# Reshaping a nanobody against a CHC2 zinc finger domain

The surface this nanobody covers runs from a set of strands and loops, rich in histidine and phenylalanine, onto neighbouring helices that mix hydrophobic and acidic side chains. It belongs to a zinc finger CHC2-type domain-containing protein from Gammaproteobacteria. All structures and outcomes here are computed predictions, not measurements, and real binding may differ.

Target sequence: MSERIPQDFIDDLIERADIGEVIGRRVEIKKAGKEFKACCPFHNEKTPSFTVSPEKGFYHCFGCGAHGTALGFLMDYERLTFVEAIEEVAKMLGVKYLREKKI

Starting nanobody: QVQLQESGGGLVQPGGSLRLSCAASGRTDSYYTVSWFRQAPGKEREFVAVAMFGFGETFYADSVQGRFTVSRDDAKNTVYLQMNSLKPEDTAVYYCAISHLIRSGRGYDYWGQGTQVTVSA

Backbone model:
Amino acid sequence: MSERIPQDFIDDLIERADIGEVIGRRVEIKKAGKEFKACCPFHNEKTPSFTVSPEKGFYHCFGCGAHGTALGFLMDYERLTFVEAIEEVAKMLGVKYLREKKI
Amino acid sequence: QVQLQESGGGLVQPGGSLRLSCAASGRTDSYYTVSWFRQAPGKEREFVAVAMFGFGETFYADSVQGRFTVSRDDAKNTVYLQMNSLKPEDTAVYYCAISHLIRSGRGYDYWGQGTQVTVSA
Repeated sequence: MSERIPQDFIDDLIERADIGEVIGRRVEIKKAGKEFKACCPFHNEKTPSFTVSPEKGFYHCFGCGAHGTALGFLMDYERLTFVEAIEEVAKMLGVKYLREKKI
Repeated sequence: QVQLQESGGGLVQPGGSLRLSCAASGRTDSYYTVSWFRQAPGKEREFVAVAMFGFGETFYADSVQGRFTVSRDDAKNTVYLQMNSLKPEDTAVYYCAISHLIRSGRGYDYWGQGTQVTVSA
């Protein structure tokens, strides 16, 4: 079975997603100007090096190099598949998407 | 499948420069990242730099900020790490890694085998 999500929907979802909200629901992040900071959830550290940029739509850790979009974060932090991460973000935005194969 | 090959390592005096190459073979999509890591003997692997080509963003570890620069030659599907003002503490095996920014988690999908950089006083 092959389920395909249109690339333009994926691009739109990433652009519209509030990565600060996605990550902030799961990790205690603190606002620092236009960005948020936290201790990285993917490695042990005492100094916050995990940075979230809502304006640019990505996160990056200066300590361990972990980085990605809201989708990548969900896949790693909650062990979601790519499709499951898409569904979670779409749910947060209140949007539906059509898979190539309809039910 | 993507295969990675680092090159350009070697022995250099303090204050010198080297340019590392990370050549990718195989198909890559337009939203990939290339990261550089290094590992000195007896130490944990540490982050050096990342280029997120889909976003046009590049980030560096504090220890190399202002001395190292990442660039890309699109025609050769090759990413470079220009290392200037090298110090003995930059001595390490340098690895490149590729991740698909949109479709991958924080894990790196492909790693090279590493290239040795030695900065000898």

Numbering is sequential along each chain and follows no antibody scheme. At the start, the binder's CDR2 and framework F47 cover the region around target F58 and H60, while binder T33, V50, M52 and Y108 surround target H67. CDR3 reaches the helices. Each variant is made from the current lead, the best design so far, and compared with it.

## S to N at position 35, G to L at position 107, Y to W at position 108

Together, these replacements are predicted to weaken binding. Binder Y108 in CDR3 lies against target H67 and hydrogen-bonds to the backbone of G65. Tryptophan, larger and without the hydroxyl, only grazes target C64. Binder L107 gains contact with target A66, but binder L101 leaves target G68, and N35, like serine, hardly reaches target H67. The lost tyrosine contacts may matter, though no replacement is isolated. The starting design remains the lead.

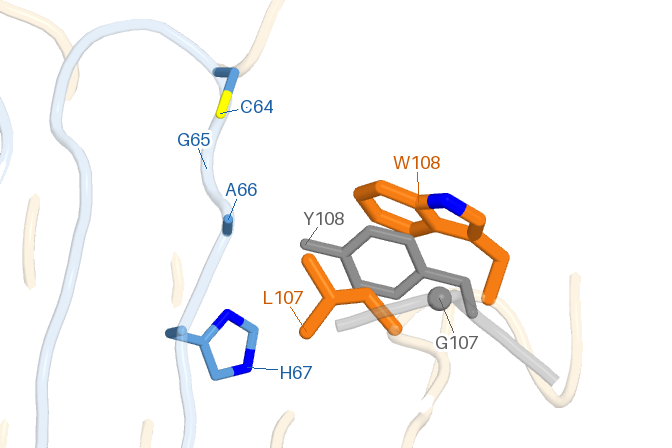
Y to W at position 108 and G to L at position 107, with old side chains gray, new ones orange, and target C64, G65, A66 and H67 blue. Throughout, dashed lines are the polar contacts of just the one model drawn; only those that persist from model to model count as bonds in the text.

## F to P at position 59

This CDR2 replacement is predicted to impair binding. The phenylalanine spans target F58, H60 and F62, whereas proline misses F58. Binder F55 also loses target F58, and binder F47 loses target C64. A broad ring probably suits this aromatic patch better than proline, which also constrains the backbone.

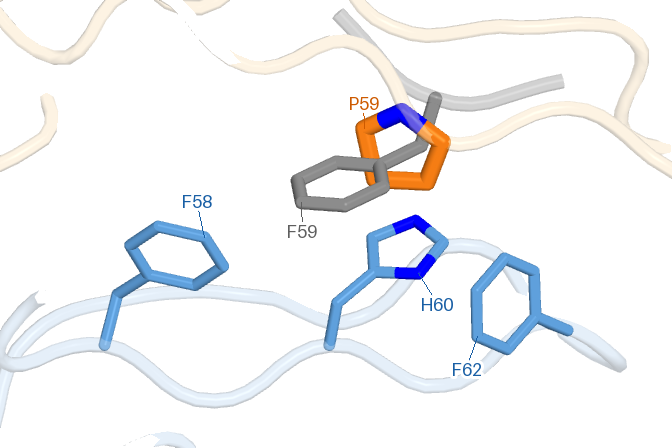
F to P at position 59, beside target F58, H60 and F62.

## Y to H at position 31, F to D at position 59, Y to S at position 108

Weaker binding is predicted for this combination. In the lead, binder Y31 skims target D11, binder F59 covers the aromatic patch, and binder Y108 meets target G65 and H67. The variant cannot be placed reliably, so its contacts are unknown. Putting a charge against the aromatic patch could be costly, but the other replacements may contribute.

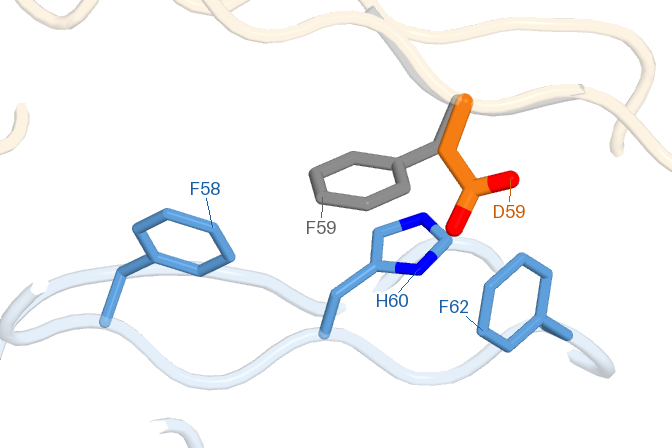
F to D at position 59, with the variant overlaid on the earlier design's pose near target F58, H60 and F62.

## G to R at position 107

Arginine here is predicted to strengthen binding, and the variant becomes the current lead. Like glycine, it makes only glancing contact with target D76, so a salt bridge is not the evident cause. The new interaction lies elsewhere, in a hydrogen bond from binder Y31 to target D11. Replacing a flexible glycine may help indirectly by restricting the shape of CDR3.

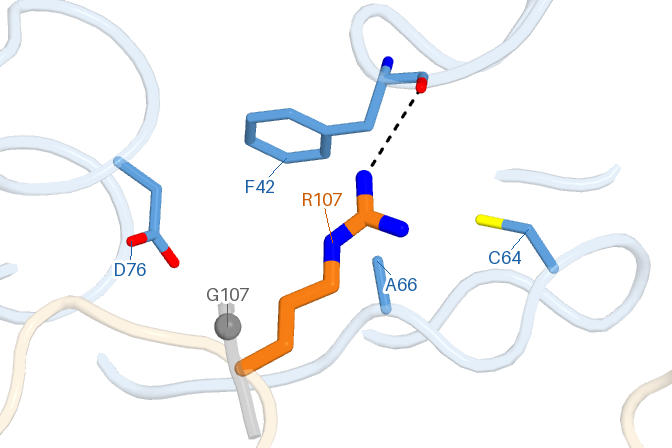
G to R at position 107, with target F42, C64, A66 and D76.

## H to L at position 100

This replacement is predicted to weaken binding sharply. Binder H100 in CDR3 has no consistent contact with the target, yet the leucine variant has no dependable placement. The contacts do not explain the loss, although histidine might support the loop from within.

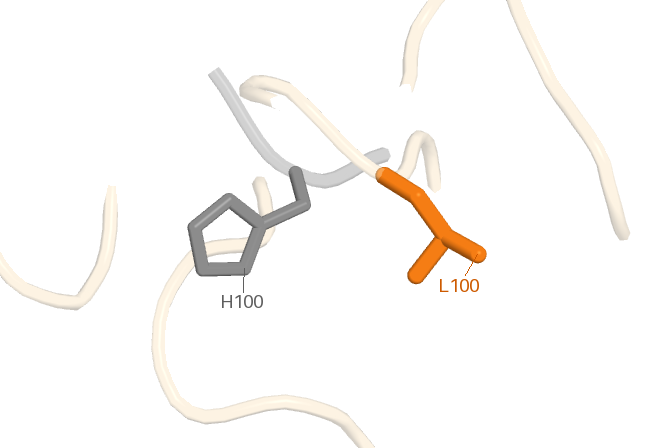
H to L at position 100, with no target residue near enough to draw.

## I to V at position 102

Predicted binding is essentially unchanged. Isoleucine in CDR3 rests against target I10, I14 and F82 on the helices. The shorter valine keeps I14 and F82, while binder L101 loses its packing against target T69. This hydrophobic patch seems to tolerate a slightly smaller side chain, but the lead keeps isoleucine.

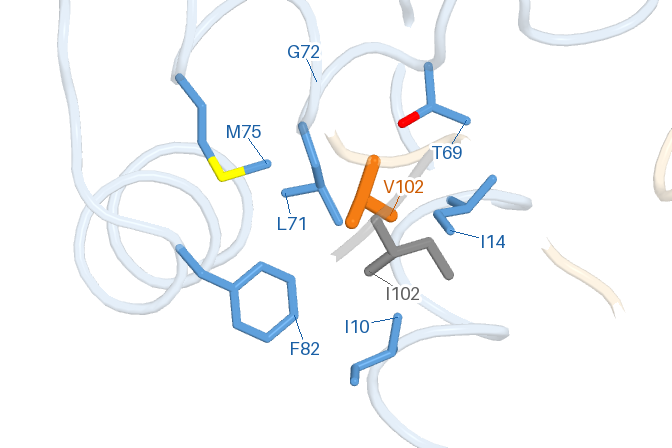
I to V at position 102, among target residues including I10, I14 and F82.

## E to L at position 57

Leucine at this CDR2 position is predicted to impair binding severely. Glutamate lies against target K56 and F58 and forms a salt bridge with the lysine. With leucine, the binder's position becomes uncertain. A hydrocarbon side chain cannot pair with a positive charge, which suggests that the salt bridge helps to locate CDR2.

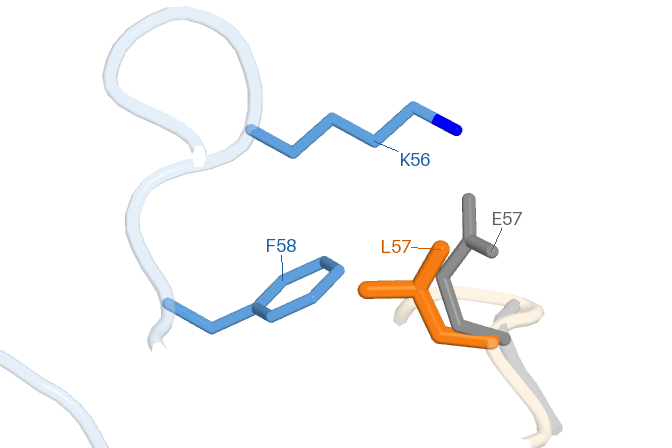
E to L at position 57, with the variant superimposed on the earlier design's pose beside target K56 and F58.

## T to S at position 33

This CDR1 replacement is predicted to improve binding, and it joins R107 in the current lead. Serine keeps threonine's hydrogen bond and close contact with target H67 while shedding a methyl group, which may ease the fit.

Elsewhere, the hydrogen bond from binder Y31 to target D11 disappears, as does the packing of binder L101 and I102 against target T69 and F82, respectively. The contacts alone therefore do not account for the gain.

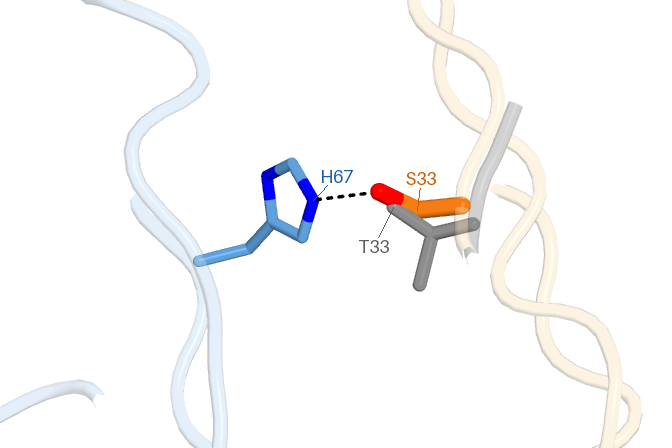
T to S at position 33, next to target H67.

## H to L at position 100, alongside S33

In the serine-bearing lead, this replacement is again predicted to weaken binding, though less drastically. Neither histidine nor leucine holds a stable contact with the target. A loss in both backgrounds is consistent with a structural role for binder H100, which stays.

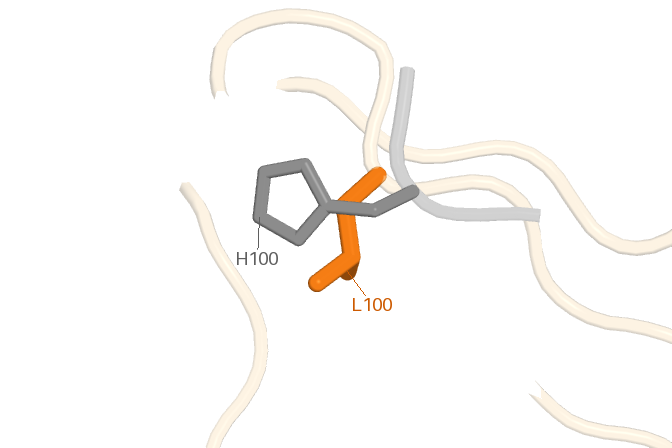
H to L at position 100, with no target residue within drawing range.

## S to D at position 33

Aspartate is predicted to impair binding. Like serine, it touches and hydrogen-bonds to target H67. However, binder F47 loses target H60, and the backbone hydrogen bond from binder L101 to target T69 goes, while binder R106 gains target F42. Since serine also outperforms threonine, this site may favor a very small polar group.

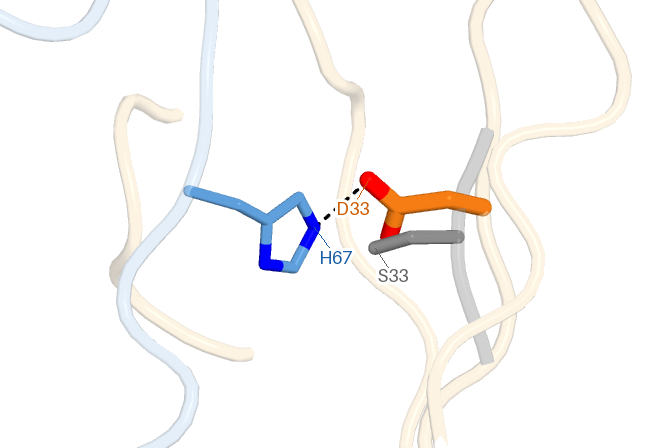
S to D at position 33, facing target H67.

## S to L at position 35

A large weakening of binding is predicted here. Serine in CDR1 only brushes target H67, whereas leucine presses against it. Binder L101 also gains contact with that histidine, but binder F47 loses target H60. The added bulk may disturb the surrounding fit.

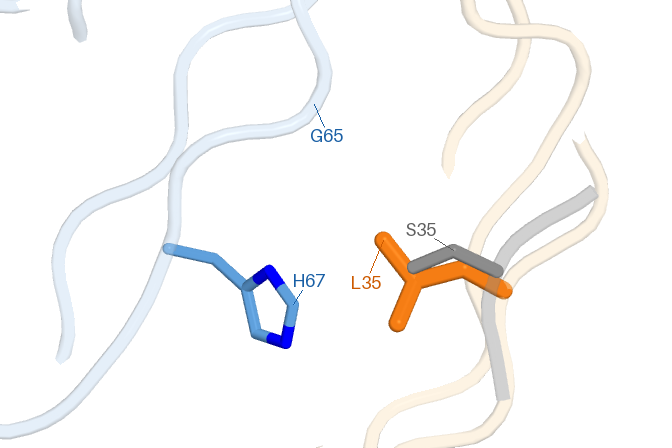
S to L at position 35, near target G65 and H67.

## S to R at position 35

This variant is predicted to weaken binding. Arginine makes fuller contact with target H67 than serine does, and binder R106 gains a salt bridge with target D76. These gains do not explain the outcome. Housing a long, charged side chain here may cost more than they return.

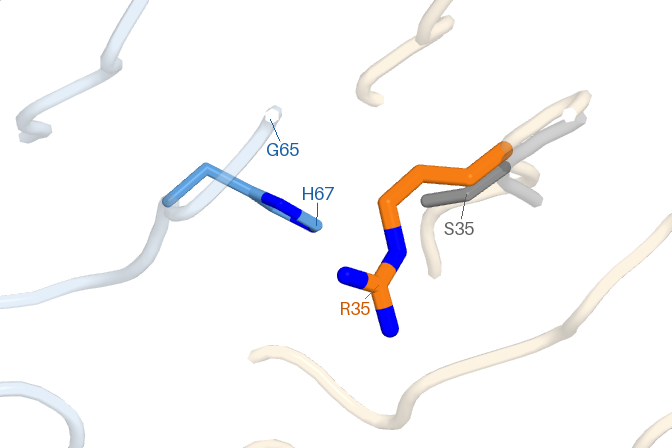
S to R at position 35, with target G65 and H67.

## S to P at position 35

Proline, too, is predicted to impair binding. It sits more snugly against target H67 than serine, and binder Y108 regains contact with that residue. Leucine, arginine and proline differ widely, yet all add contact and fare worse. Serine's small size or its hydroxyl may be what suits the site, and the lead retains it.

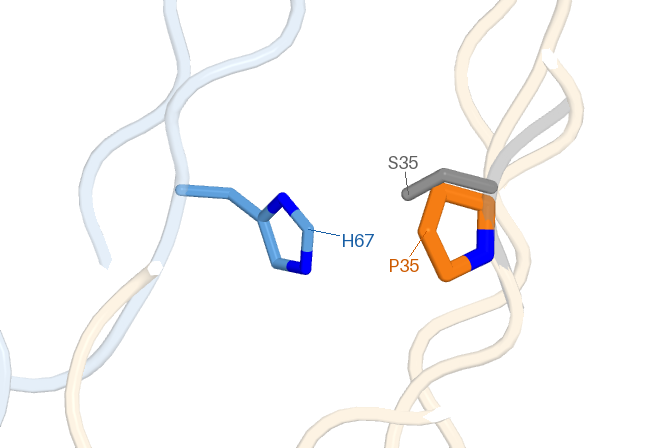
S to P at position 35, beside target H67.

## R to N at position 106

Binding is predicted to weaken with this CDR3 replacement. The backbone hydrogen bond to target D76 survives, asparagine adds contact with target A66, and binder Y108 recovers its hydrogen bond to the backbone of target G65. The contacts offer no clear cause, although losing a positive charge near the acidic D76 is one possibility.

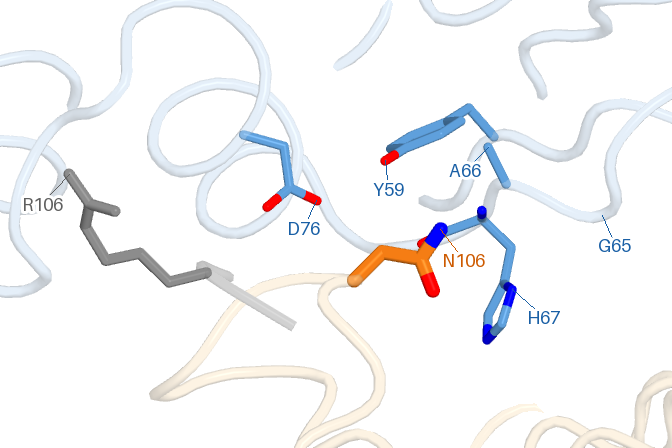
R to N at position 106, with the old binder overlaid on the new pose near target Y59, G65, A66, H67 and D76.

## L to T at position 101, I to L at position 102, R to Y at position 103

Changing this stretch of CDR3 is predicted to impair binding. Binder T101 lacks leucine's backbone hydrogen bond to target T69, while L102 still meets target I14. Binder Y103 keeps target F82 but trades arginine's hydrogen bond to target Q7 for a backbone pairing with G72.

Further along, binder S104 and G105 gain hydrogen bonds to target D76 and H67, respectively, and binder R106 gains target F42 but loses its bond to D76. The loop appears to settle into a less favorable arrangement, for which no single replacement can be blamed.

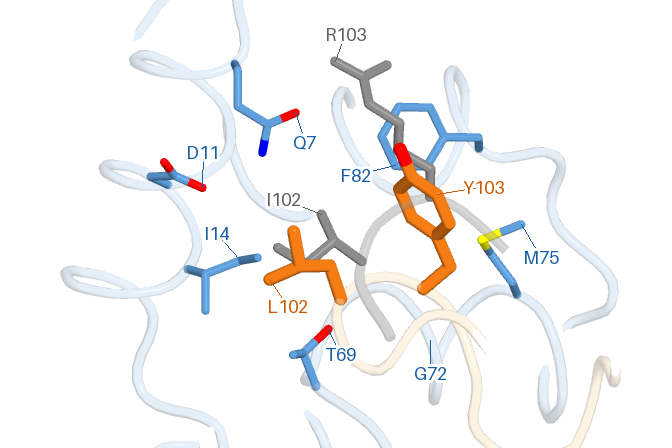
R to Y at position 103 and I to L at position 102, among target residues including Q7, I14, G72 and F82.

## S to G at position 33, S to Y at position 35, I to L at position 102

This combination is predicted to weaken binding greatly. In the lead, binder S33 hydrogen-bonds to target H67, binder S35 sits at its edge, and binder I102 meets target I14. No trustworthy arrangement emerges for the variant. Losing the hydroxyl at position 33 and crowding position 35 are plausible causes, but they cannot be separated.

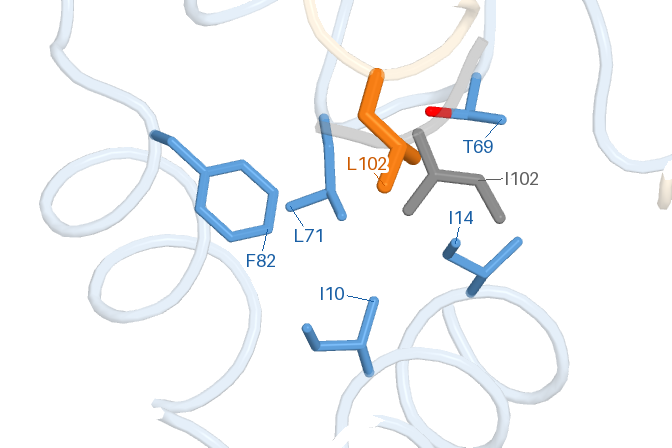
I to L at position 102, with target I10, I14, T69, L71 and F82.

## Y to W at position 31, G to R at position 54, S to I at position 99

These replacements are predicted to strengthen binding, and all enter the current lead. None of the old residues has a persistent target contact. Now W31 in CDR1 lies against target I14, and I99 in CDR3 against target H67. R54 in CDR2 finds no steady partner, though neighbouring F55 gains target G57. Added hydrophobic packing is a reasonable explanation, but the credit belongs to the set.

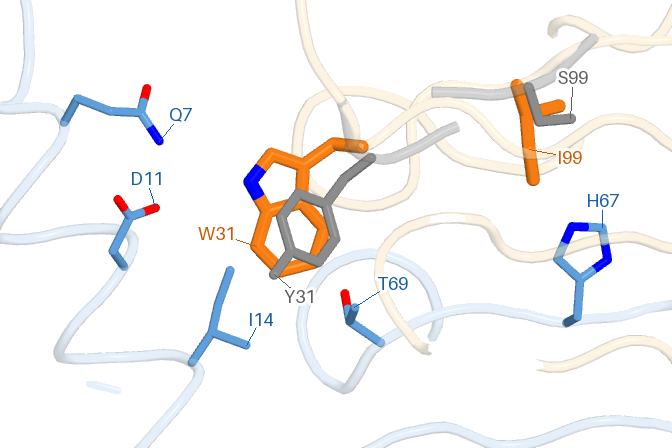
Y to W at position 31 and S to I at position 99, with target Q7, D11, I14, H67 and T69.

## The resulting design

The best design carries Y to W at position 31, T to S at position 33, G to R at position 54, S to I at position 99 and G to R at position 107. Together they are predicted to improve binding greatly over the start, with moderate confidence in the modelled interface.

Final nanobody: QVQLQESGGGLVQPGGSLRLSCAASGRTDSWYSVSWFRQAPGKEREFVAVAMFRFGETFYADSVQGRFTVSRDDAKNTVYLQMNSLKPEDTAVYYCAIIHLIRSGRRYDYWGQGTQVTVSA

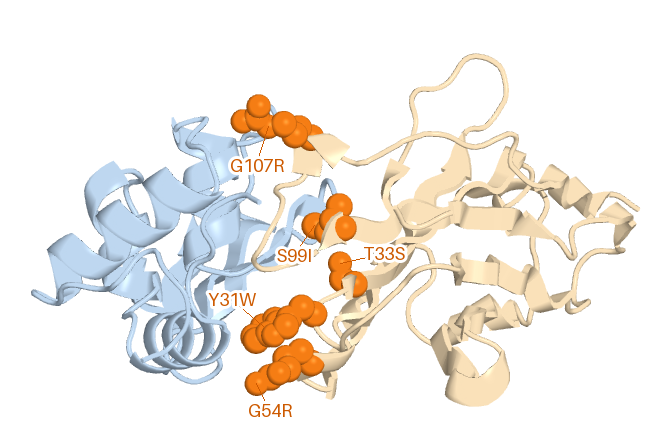
The whole final complex, with the target pale blue, the binder pale orange, and side chains that differ from the start as orange spheres.

## What this target wants from a binder

The predictions favor aromatic and hydrophobic cover over target F58, H60 and F62, supplied by binder F47, V50, M52, F55 and F59, with an acidic residue at binder position 57 to pair with target K56. Around target H67, they favor a small hydrogen-bonding side chain at binder position 33 and serine at 35.

Toward the helices, the favored binder offers isoleucine or valine at 102 to target I14, R103 to target Q7 and F82, and backbone hydrogen bonds from L101 and R106 to target T69 and D76. Binder H100 and R107 are preferred despite little direct contact, and W31, R54 and I99 are supported as a group.

The predictions argue against proline at binder position 59, leucine at 57 or 100, aspartate at 33, asparagine at 106, and larger side chains at 35, even where the replacement adds contact with the target.